Scientist: A tyrosine on one helix of our target, a MerR family transcriptional regulator from Shewanella, meets side chains from several strands of an 82-residue minibinder.

The target sequence is: MNMKAFSTLAGLSSYTLRYYEKVGLLNNIQRNSSGHRVYTAKDLEWINFVKRLKDTGMALTKIQQYAQLRTLGPGTVLDRQQLLECHKDQLQAHIELQKNHLLALENKISLYKANKVS

The starting binder is: GPVSAQEAADLLRAAMKEHGLPKADEYEDEALRNAEEFTFEEVEADIDDGPDGIPMIWLPSLEDGFFAAAARDGSKVHVDAQ

Backbone model:
Amino acid sequence: MNMKAFSTLAGLSSYTLRYYEKVGLLNNIQRNSSGHRVYTAKDLEWINFVKRLKDTGMALTKIQQYAQLRTLGPGTVLDRQQLLECHKDQLQAHIELQKNHLLALENKISLYKANKVS
Amino acid sequence: GPVSAQEAADLLRAAMKEHGLPKADEYEDEALRNAEEFTFEEVEADIDDGPDGIPMIWLPSLEDGFFAAAARDGSKVHVDAQ
Repeated sequence: MNMKAFSTLAGLSSYTLRYYEKVGLLNNIQRNSSGHRVYTAKDLEWINFVKRLKDTGMALTKIQQYAQLRTLGPGTVLDRQQLLECHKDQLQAHIELQKNHLLALENKISLYKANKVS
Repeated sequence: GPVSAQEAADLLRAAMKEHGLPKADEYEDEALRNAEEFTFEEVEADIDDGPDGIPMIWLPSLEDGFFAAAARDGSKVHVDAQ
């Protein structure tokens, strides 16, 4: 698919897609005989995965490491798994912290409802 | 050409204000913080931009995960917010 179609499906502008190419988040994009980019369904699956890593708070440098390992092929599968396991552990810790913040907020709201705030 | 952190911050703030985003000043501060980790540059148009493509300054890697691009003179702006 061309860049306009891929941009629509991925929900990312052409500027963002070009930036992702420059920084190594989006690699090995093919070009046709006219020099225009040609994207595949695999590129779309990949970019949606990158978006999830960003949305869950993975640092850009770690996403870049993952992307680089992916381009190296099957020999890096365990290294890629380790990066994702580390990210999972950090995400779990963040979720637990946010649960505690929510509890504290709920307790504060309860004090307002009971007119115990000065 | 090269783009200073302050020029990038000013462009980002103006872009966010034009798009009606209420945090325009906070995005300016974010661009200045990002300048410690990133080099801002004007990026030439490419074949996929079509005949109306112009050079744009890329304003990437903001804490909220959005992307902005702006012409240096402010004539064209794009914001790709999450």

What surrounds that tyrosine?

Colleague: That is target Y15, on a helix with T16, R18, Y19 and K22. A nearby target loop carries G35, H36 and R37. Every structure and outcome I describe is computed, and none is confirmed by experiment.

Scientist: In the first round, suppose the binder takes D64R and H78N. Loop residue D64 has no lasting target contact, while H78, on strand 4, hydrogen-bonds to target S13 and rests against S13 and Y15. What happens to binding?

Colleague: It is predicted to improve, so this becomes the incumbent, the design that changes build on and are compared with. R64 stays unengaged, and N78 keeps only the Y15 contact. That doesn't explain the gain, and neither change can be credited alone.

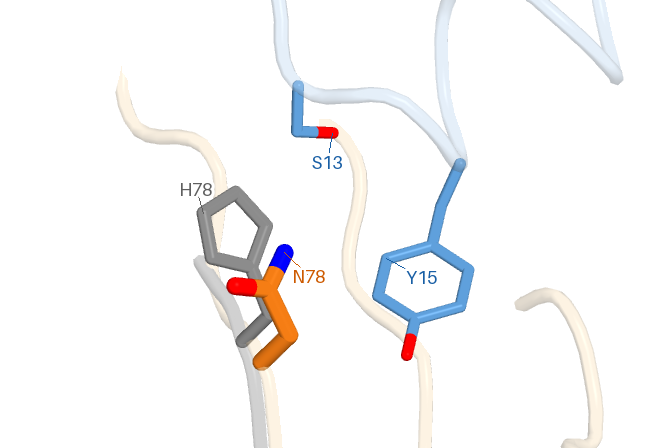
H78N beside target S13 and Y15, with the old side chain gray, the new one orange and target residues blue. These views use one predicted model apiece and draw its polar contacts as dashes; some don't hold up in repeat predictions, and the text doesn't count them.

Scientist: Does K76V tend to improve or spoil binding? That loop lysine just grazes target Y15.

Colleague: Neither, in the prediction, so the incumbent stays. Valine makes no regular contact, which suggests the lysine's touch contributes little.

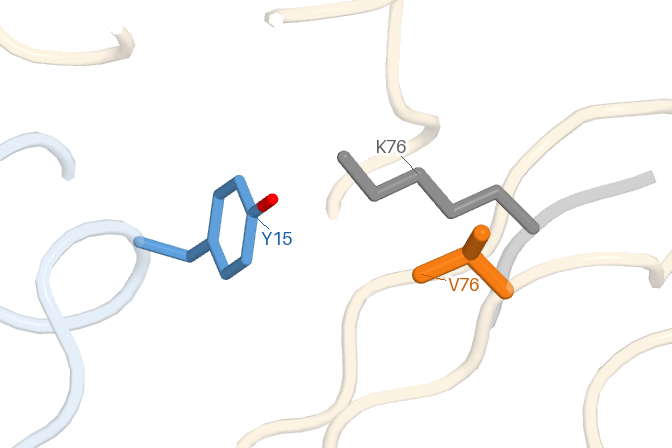
K76V near target Y15.

Scientist: Do K23R and A70V make a weaker binder? These positions, in a loop and on strand 3, have no consistent target contact.

Colleague: No, a stronger one is predicted, and both changes carry forward. Neither new residue engages the target, so the contacts leave this unexplained.

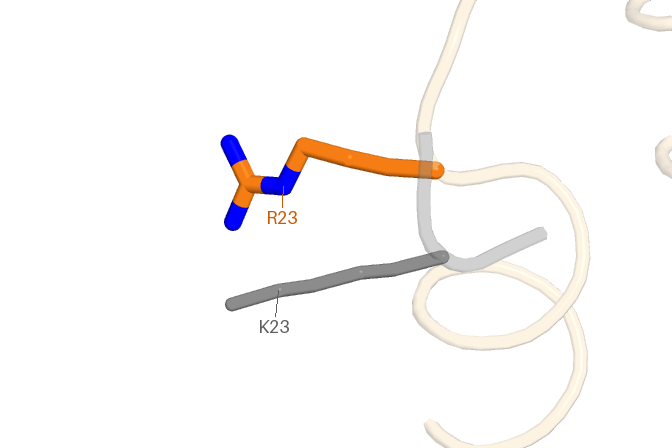
K23R, with the old binder laid onto the new pose and no target residue close enough to draw.

Scientist: Would E44Q with M56N strengthen the grip? The loop backbone at E44 hydrogen-bonds to target R18, and M56, on strand 2, lies against target Y15.

Colleague: No, the modelled grip weakens greatly, and the binder has no reliable placement. Asparagine may cover the tyrosine ring poorly, or losing a negative charge near R18 may hurt. The pair cannot separate those.

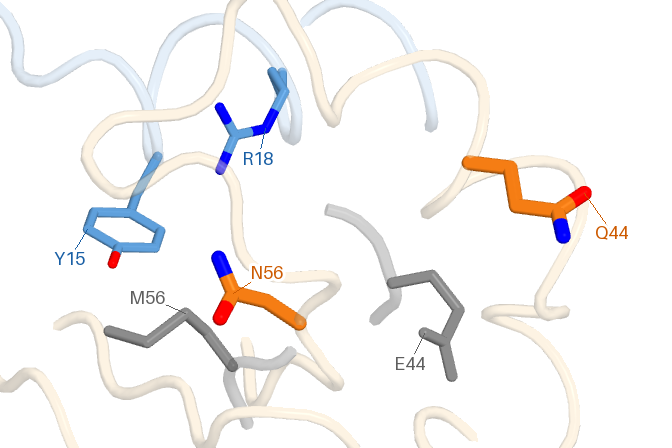
M56N and E44Q with target Y15 and R18.

Scientist: Predict the effect of P60E on complex formation. This strand 2 proline sits against target Y19.

Colleague: Complex formation is predicted to be strongly disfavoured, with no trustworthy arrangement. A longer, charged side chain probably fits badly so close to the ring.

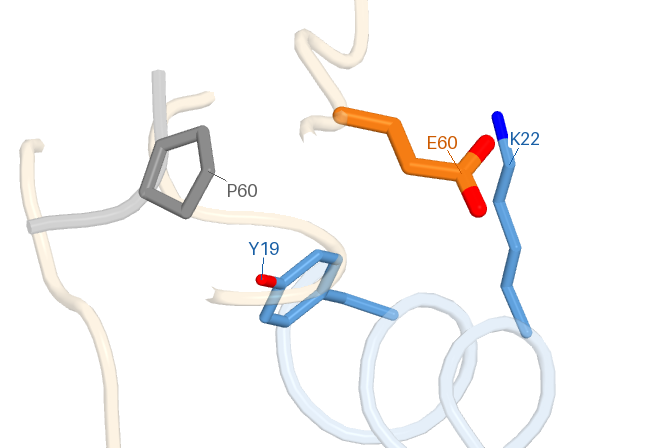
P60E overlaid on the earlier pose, with target Y19 and K22.

Scientist: Is the variant with I47S and R64K going to bind worse? Both are loop positions: I47 touches target G35 and H36, while R64 has no regular partner.

Colleague: Yes, far worse by prediction, and its position becomes uncertain. I suspect serine cannot replace isoleucine's nonpolar surface against the target loop, although R64K is not cleared.

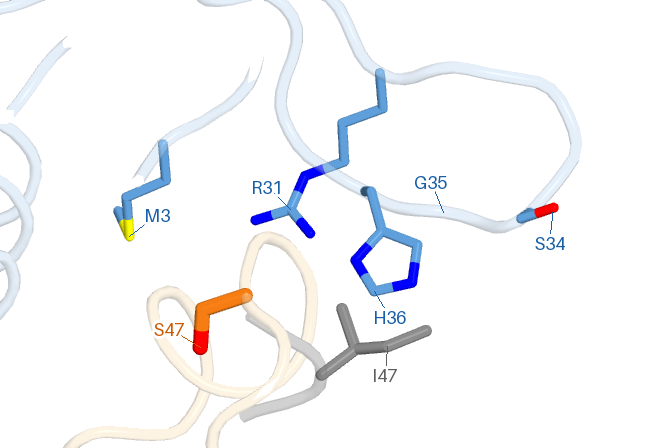
I47S overlaid on the earlier pose, near target S34, G35 and H36.

Scientist: Suppose strand 3 takes F67Q and A69E. F67 lies across target Y15, T16 and Y19, and A69 touches Y15. What happens?

Colleague: Binding is expected to weaken sharply, and no dependable complex emerges. Polar replacements probably suit this aromatic patch poorly, since burying them means stripping away water.

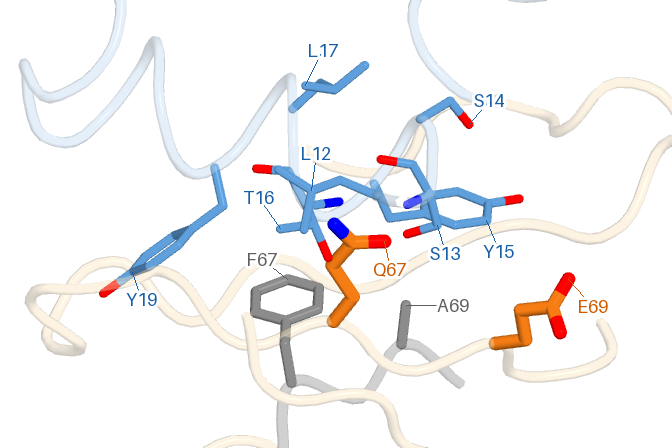
F67Q and A69E overlaid on the earlier pose, with target Y15, T16 and Y19.

Scientist: Tell me whether D48L with N78K improves or spoils binding. Loop residue D48 touches target M3 and R37, hydrogen-bonds to H36 and the R37 backbone, and forms a salt bridge with R37. In the incumbent, N78 hydrogen-bonds to target S13 and touches Y15.

Colleague: The pair is predicted to spoil it badly, leaving the docking unresolved. Leucine cannot supply aspartate's polar bonds, a likely cause, though lysine also adds positive charge near a basic site.

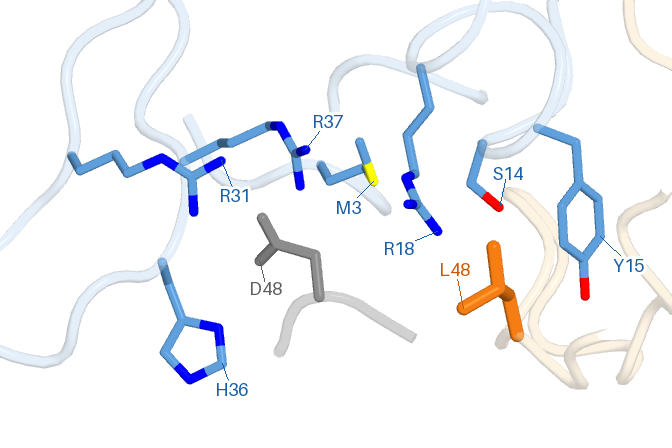
D48L overlaid on the earlier pose, with target M3, H36 and R37.

Scientist: Do E44L and R64K make a weaker binder? E44 has that backbone bond to target R18, and R64 has no steady partner.

Colleague: Yes, a much weaker one in the prediction, with no settled placement. Leucine could keep a backbone bond, so E44's charge or its influence on loop shape may matter. R64K again clouds the attribution.

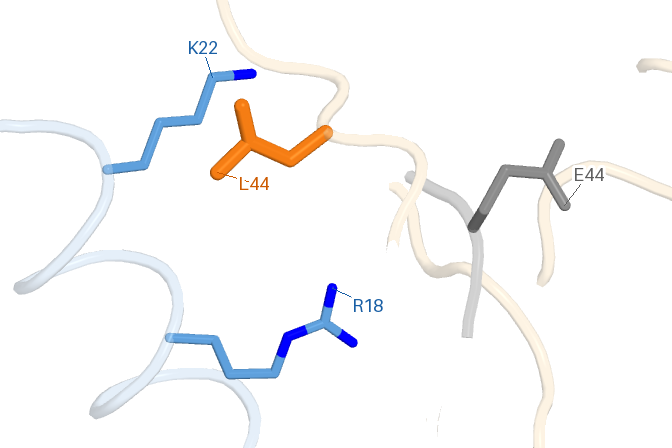
E44L overlaid on the earlier pose, with target R18 and K22.

Scientist: Would F67T with Q82W strengthen the grip? F67 covers target Y15, T16 and Y19, and the binder's terminal Q82 touches and hydrogen-bonds to target K54.

Colleague: No, the computed grip is far weaker, and the new contacts are too uncertain to read. Threonine probably covers too little of the tyrosines, while tryptophan may not reproduce glutamine's bond.

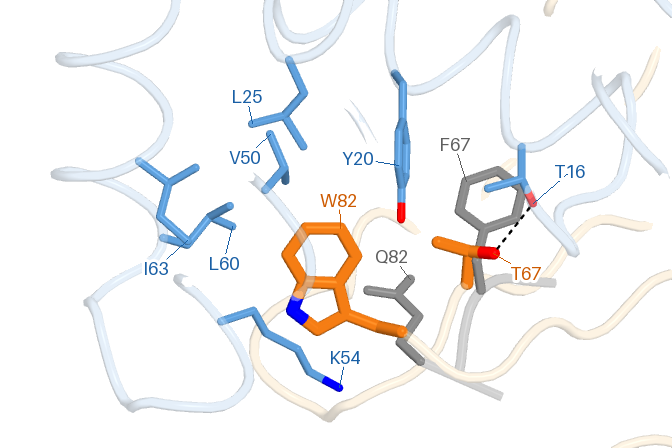
Q82W and F67T with target residues including T16, Y20 and K54.

Scientist: Predict the outcome of D49W with A69F. Loop residue D49 forms a salt bridge with target R18, and A69 meets target Y15.

Colleague: The complex is predicted to be heavily disfavoured, without a credible binding mode. Tryptophan cannot pair with arginine as an acid does, and phenylalanine may crowd Y15. Either could be responsible.

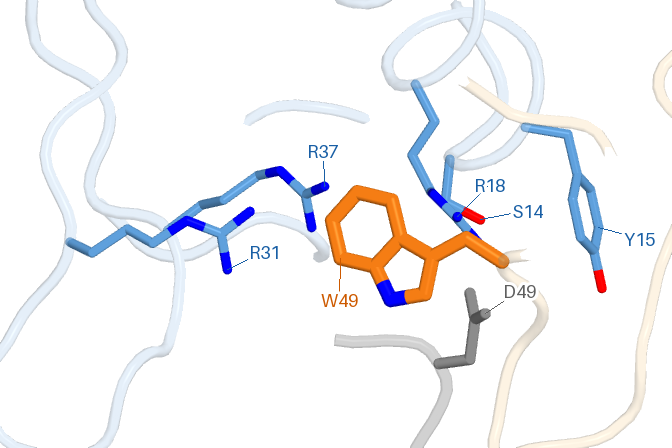
D49W overlaid on the earlier pose, with target Y15, R18 and R37.

Scientist: Will I47D with N78H bind worse? I47 leans on target G35 and H36, and N78 contacts target S13 and Y15.

Colleague: Yes, much worse as modelled, with no clear docking. Histidine is the starting residue at 78 and fits that interface, so I lean toward blaming the charge at 47, though it isn't isolated.

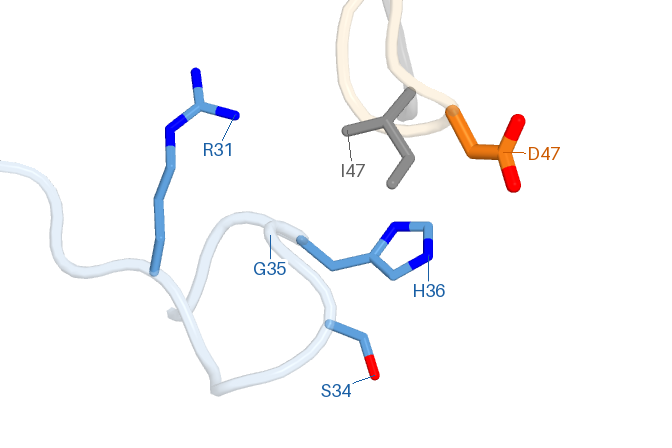
I47D overlaid on the earlier pose, with target R31, S34, G35 and H36.

Scientist: Suppose D48I comes alone, replacing the aspartate bonded to target H36 and R37. What happens?

Colleague: Predicted binding falls steeply, and the binder cannot be placed with confidence. Here the loss belongs to position 48. The target loop apparently needs a charged hydrogen-bond acceptor, which a hydrocarbon side chain cannot provide.

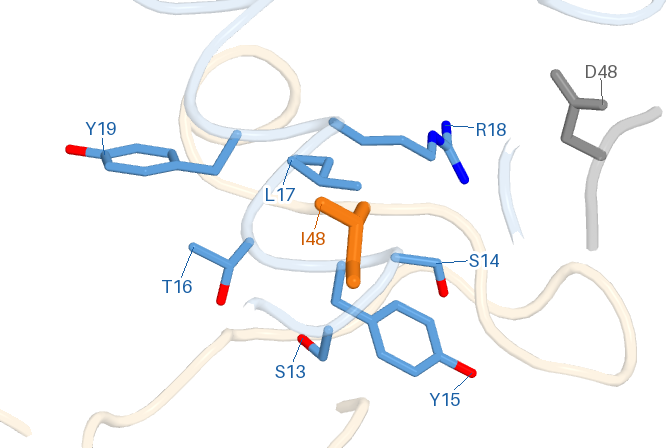
D48I overlaid on the earlier pose, with target residues S13 through Y19.

Scientist: Does P60S tend to improve or spoil binding? This is the proline against target Y19.

Colleague: It is predicted to improve it greatly, giving a new incumbent. S60 still touches Y19. Elsewhere, binder D80 gives up hydrogen bonds to target S13 and gains contact with T16 and a salt bridge with K54. Perhaps serine relaxes proline's backbone constraint while staying small enough to fit, unlike glutamate.

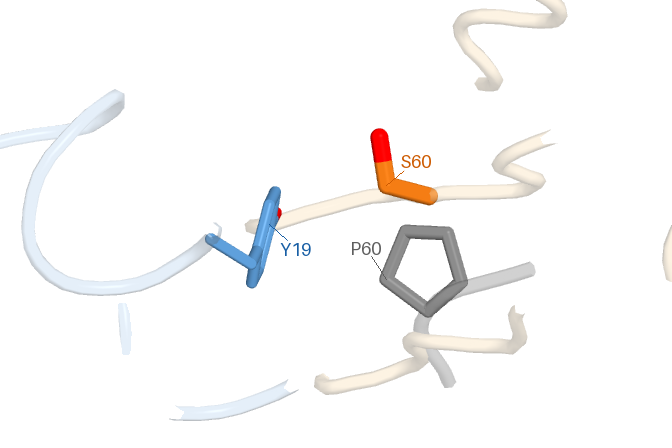
P60S beside target Y19.

Scientist: Do D49P and N78T weaken this binder? D49 pairs with target R18, and N78 now only hydrogen-bonds to target S13.

Colleague: Yes, severely in the prediction, and no firm arrangement appears. Proline removes the charge and may distort the loop, while threonine may miss S13. Their shares are unknown.

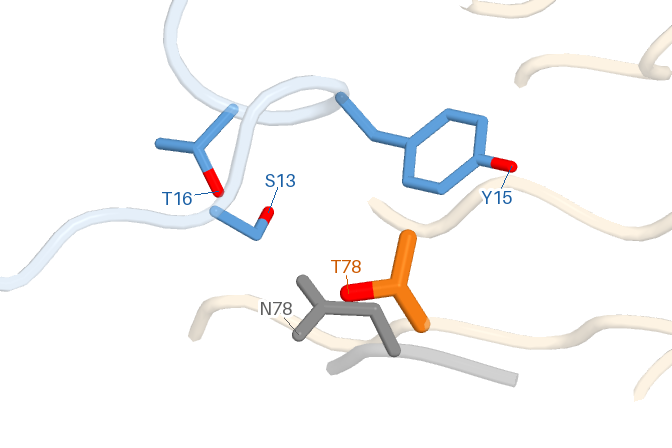
N78T with target S13, Y15 and T16.

Scientist: Would D48L with F67L tighten the grip? D48 engages target M3, H36 and R37, and F67 spans target Y15, T16 and Y19.

Colleague: No, the expected grip is far looser, with the geometry in doubt. Given D48I, losing the aspartate could suffice, so this says little about leucine at 67.

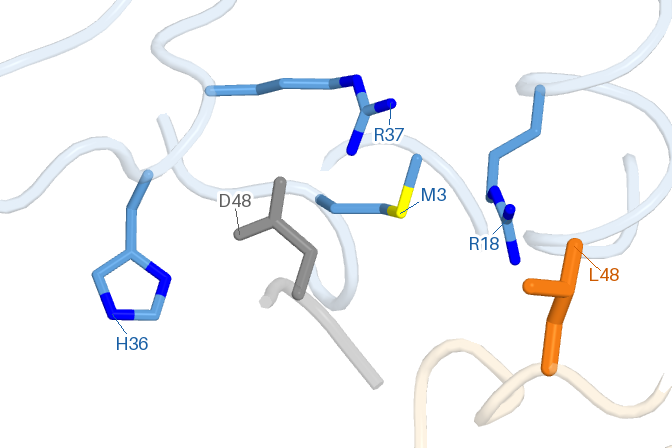
D48L overlaid on the earlier pose, with target M3, R18, H36 and R37.

Scientist: Predict the effect of W58L with F66I. W58, on strand 2, lies against target R18, Y19 and K22, while F66, on strand 3, only brushes Y19.

Colleague: Complex formation is predicted to be much less favourable. L58 touches target Y15 instead, and I66 takes over the contacts with Y15, T16 and Y19 that binder F67 loses. The sheet seems to shift, possibly for lack of tryptophan's broad ring, though either change could drive that.

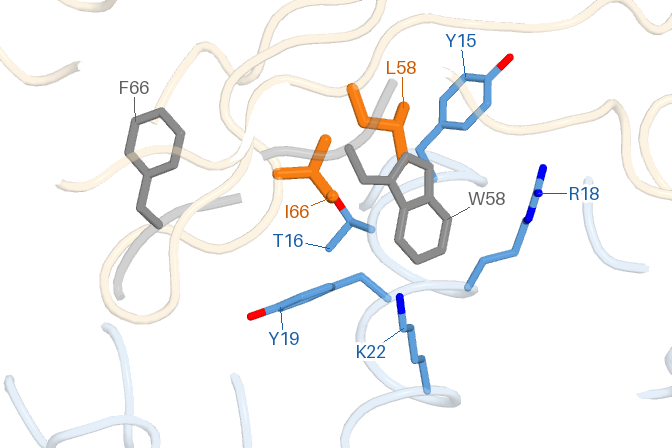
W58L and F66I with target Y15, T16, R18, Y19 and K22.

Scientist: Is I47V with D48G going to bind worse? I47 touches target G35 and H36, and D48 bonds to target H36 and R37.

Colleague: Yes, worse in the prediction. V47 keeps only G35, G48 merely skims the target, and binder D46 gains a salt bridge with target R31. That bridge, or glycine's lack of bulk, may explain why the loss is milder than with isoleucine or leucine at 48.

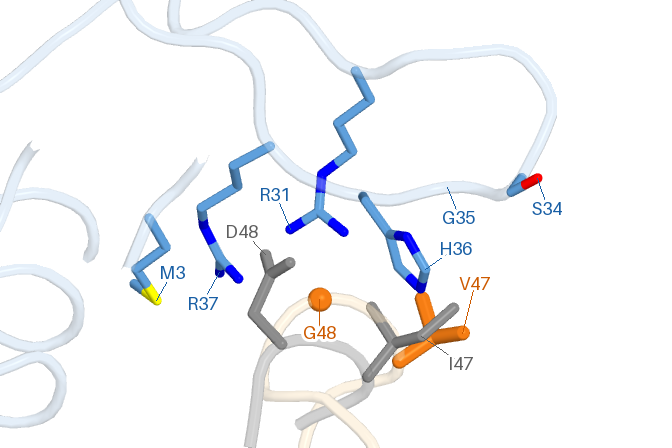
D48G and I47V with target residues including R31, G35, H36 and R37.

Scientist: Suppose the binder takes S60E and L62E. S60 touches target Y19, and loop residue L62 nestles against target V23, L60 and T61. What happens?

Colleague: Binding is expected to drop sharply, with no convincing complex. Glutamate at binder position 60 is already unfavourable alone, and another beside a largely nonpolar patch may add to the cost.

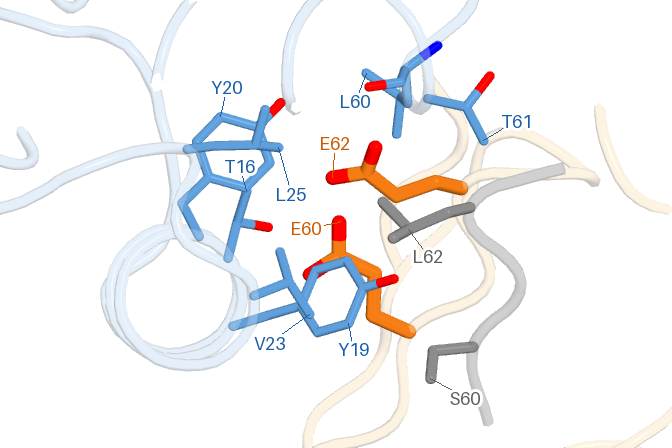
L62E and S60E overlaid on the earlier pose, with target Y19, V23, L60 and T61.

Scientist: Which design comes out best overall?

Colleague: The incumbent carrying K23R, P60S, D64R, A70V and H78N. Its interface is confidently modelled, and it is predicted to bind far better than the start.

Its sequence is: GPVSAQEAADLLRAAMKEHGLPRADEYEDEALRNAEEFTFEEVEADIDDGPDGIPMIWLSSLERGFFAAVARDGSKVNVDAQ

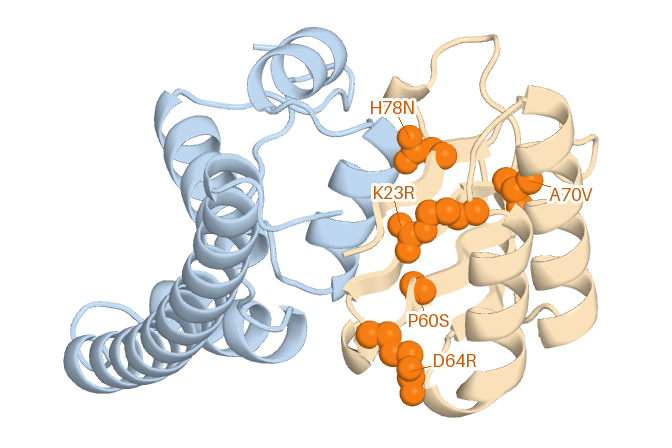
The whole final complex, with the target pale blue, the binder pale orange and side chains that differ from the start as orange spheres.

Scientist: What does this target want from a binder?

Colleague: The predictions favour an acidic loop facing target R18 and R37. Binder D48 has the clearest support, with D46 and D49 adding salt bridges and nonpolar I47 lying against the target loop. Nearby, binder E41 pairs with target K22, and E44 looks worth keeping.

They also favour nonpolar cover for target Y15 and Y19, from aromatic W58 and F67, flexible M56 and small A69 on the binder's sheet, with binder L62 against the patch around target V23. That evidence comes from paired changes, so it supports the group better than any one member. At binder position 60, small, neutral serine does far better than proline or glutamate.

The predictions argue against bulky hydrophobic residues at 48, glutamate at 60, stripping acids from the loop, and making the face over the tyrosines polar or shrinking its aromatic side chains.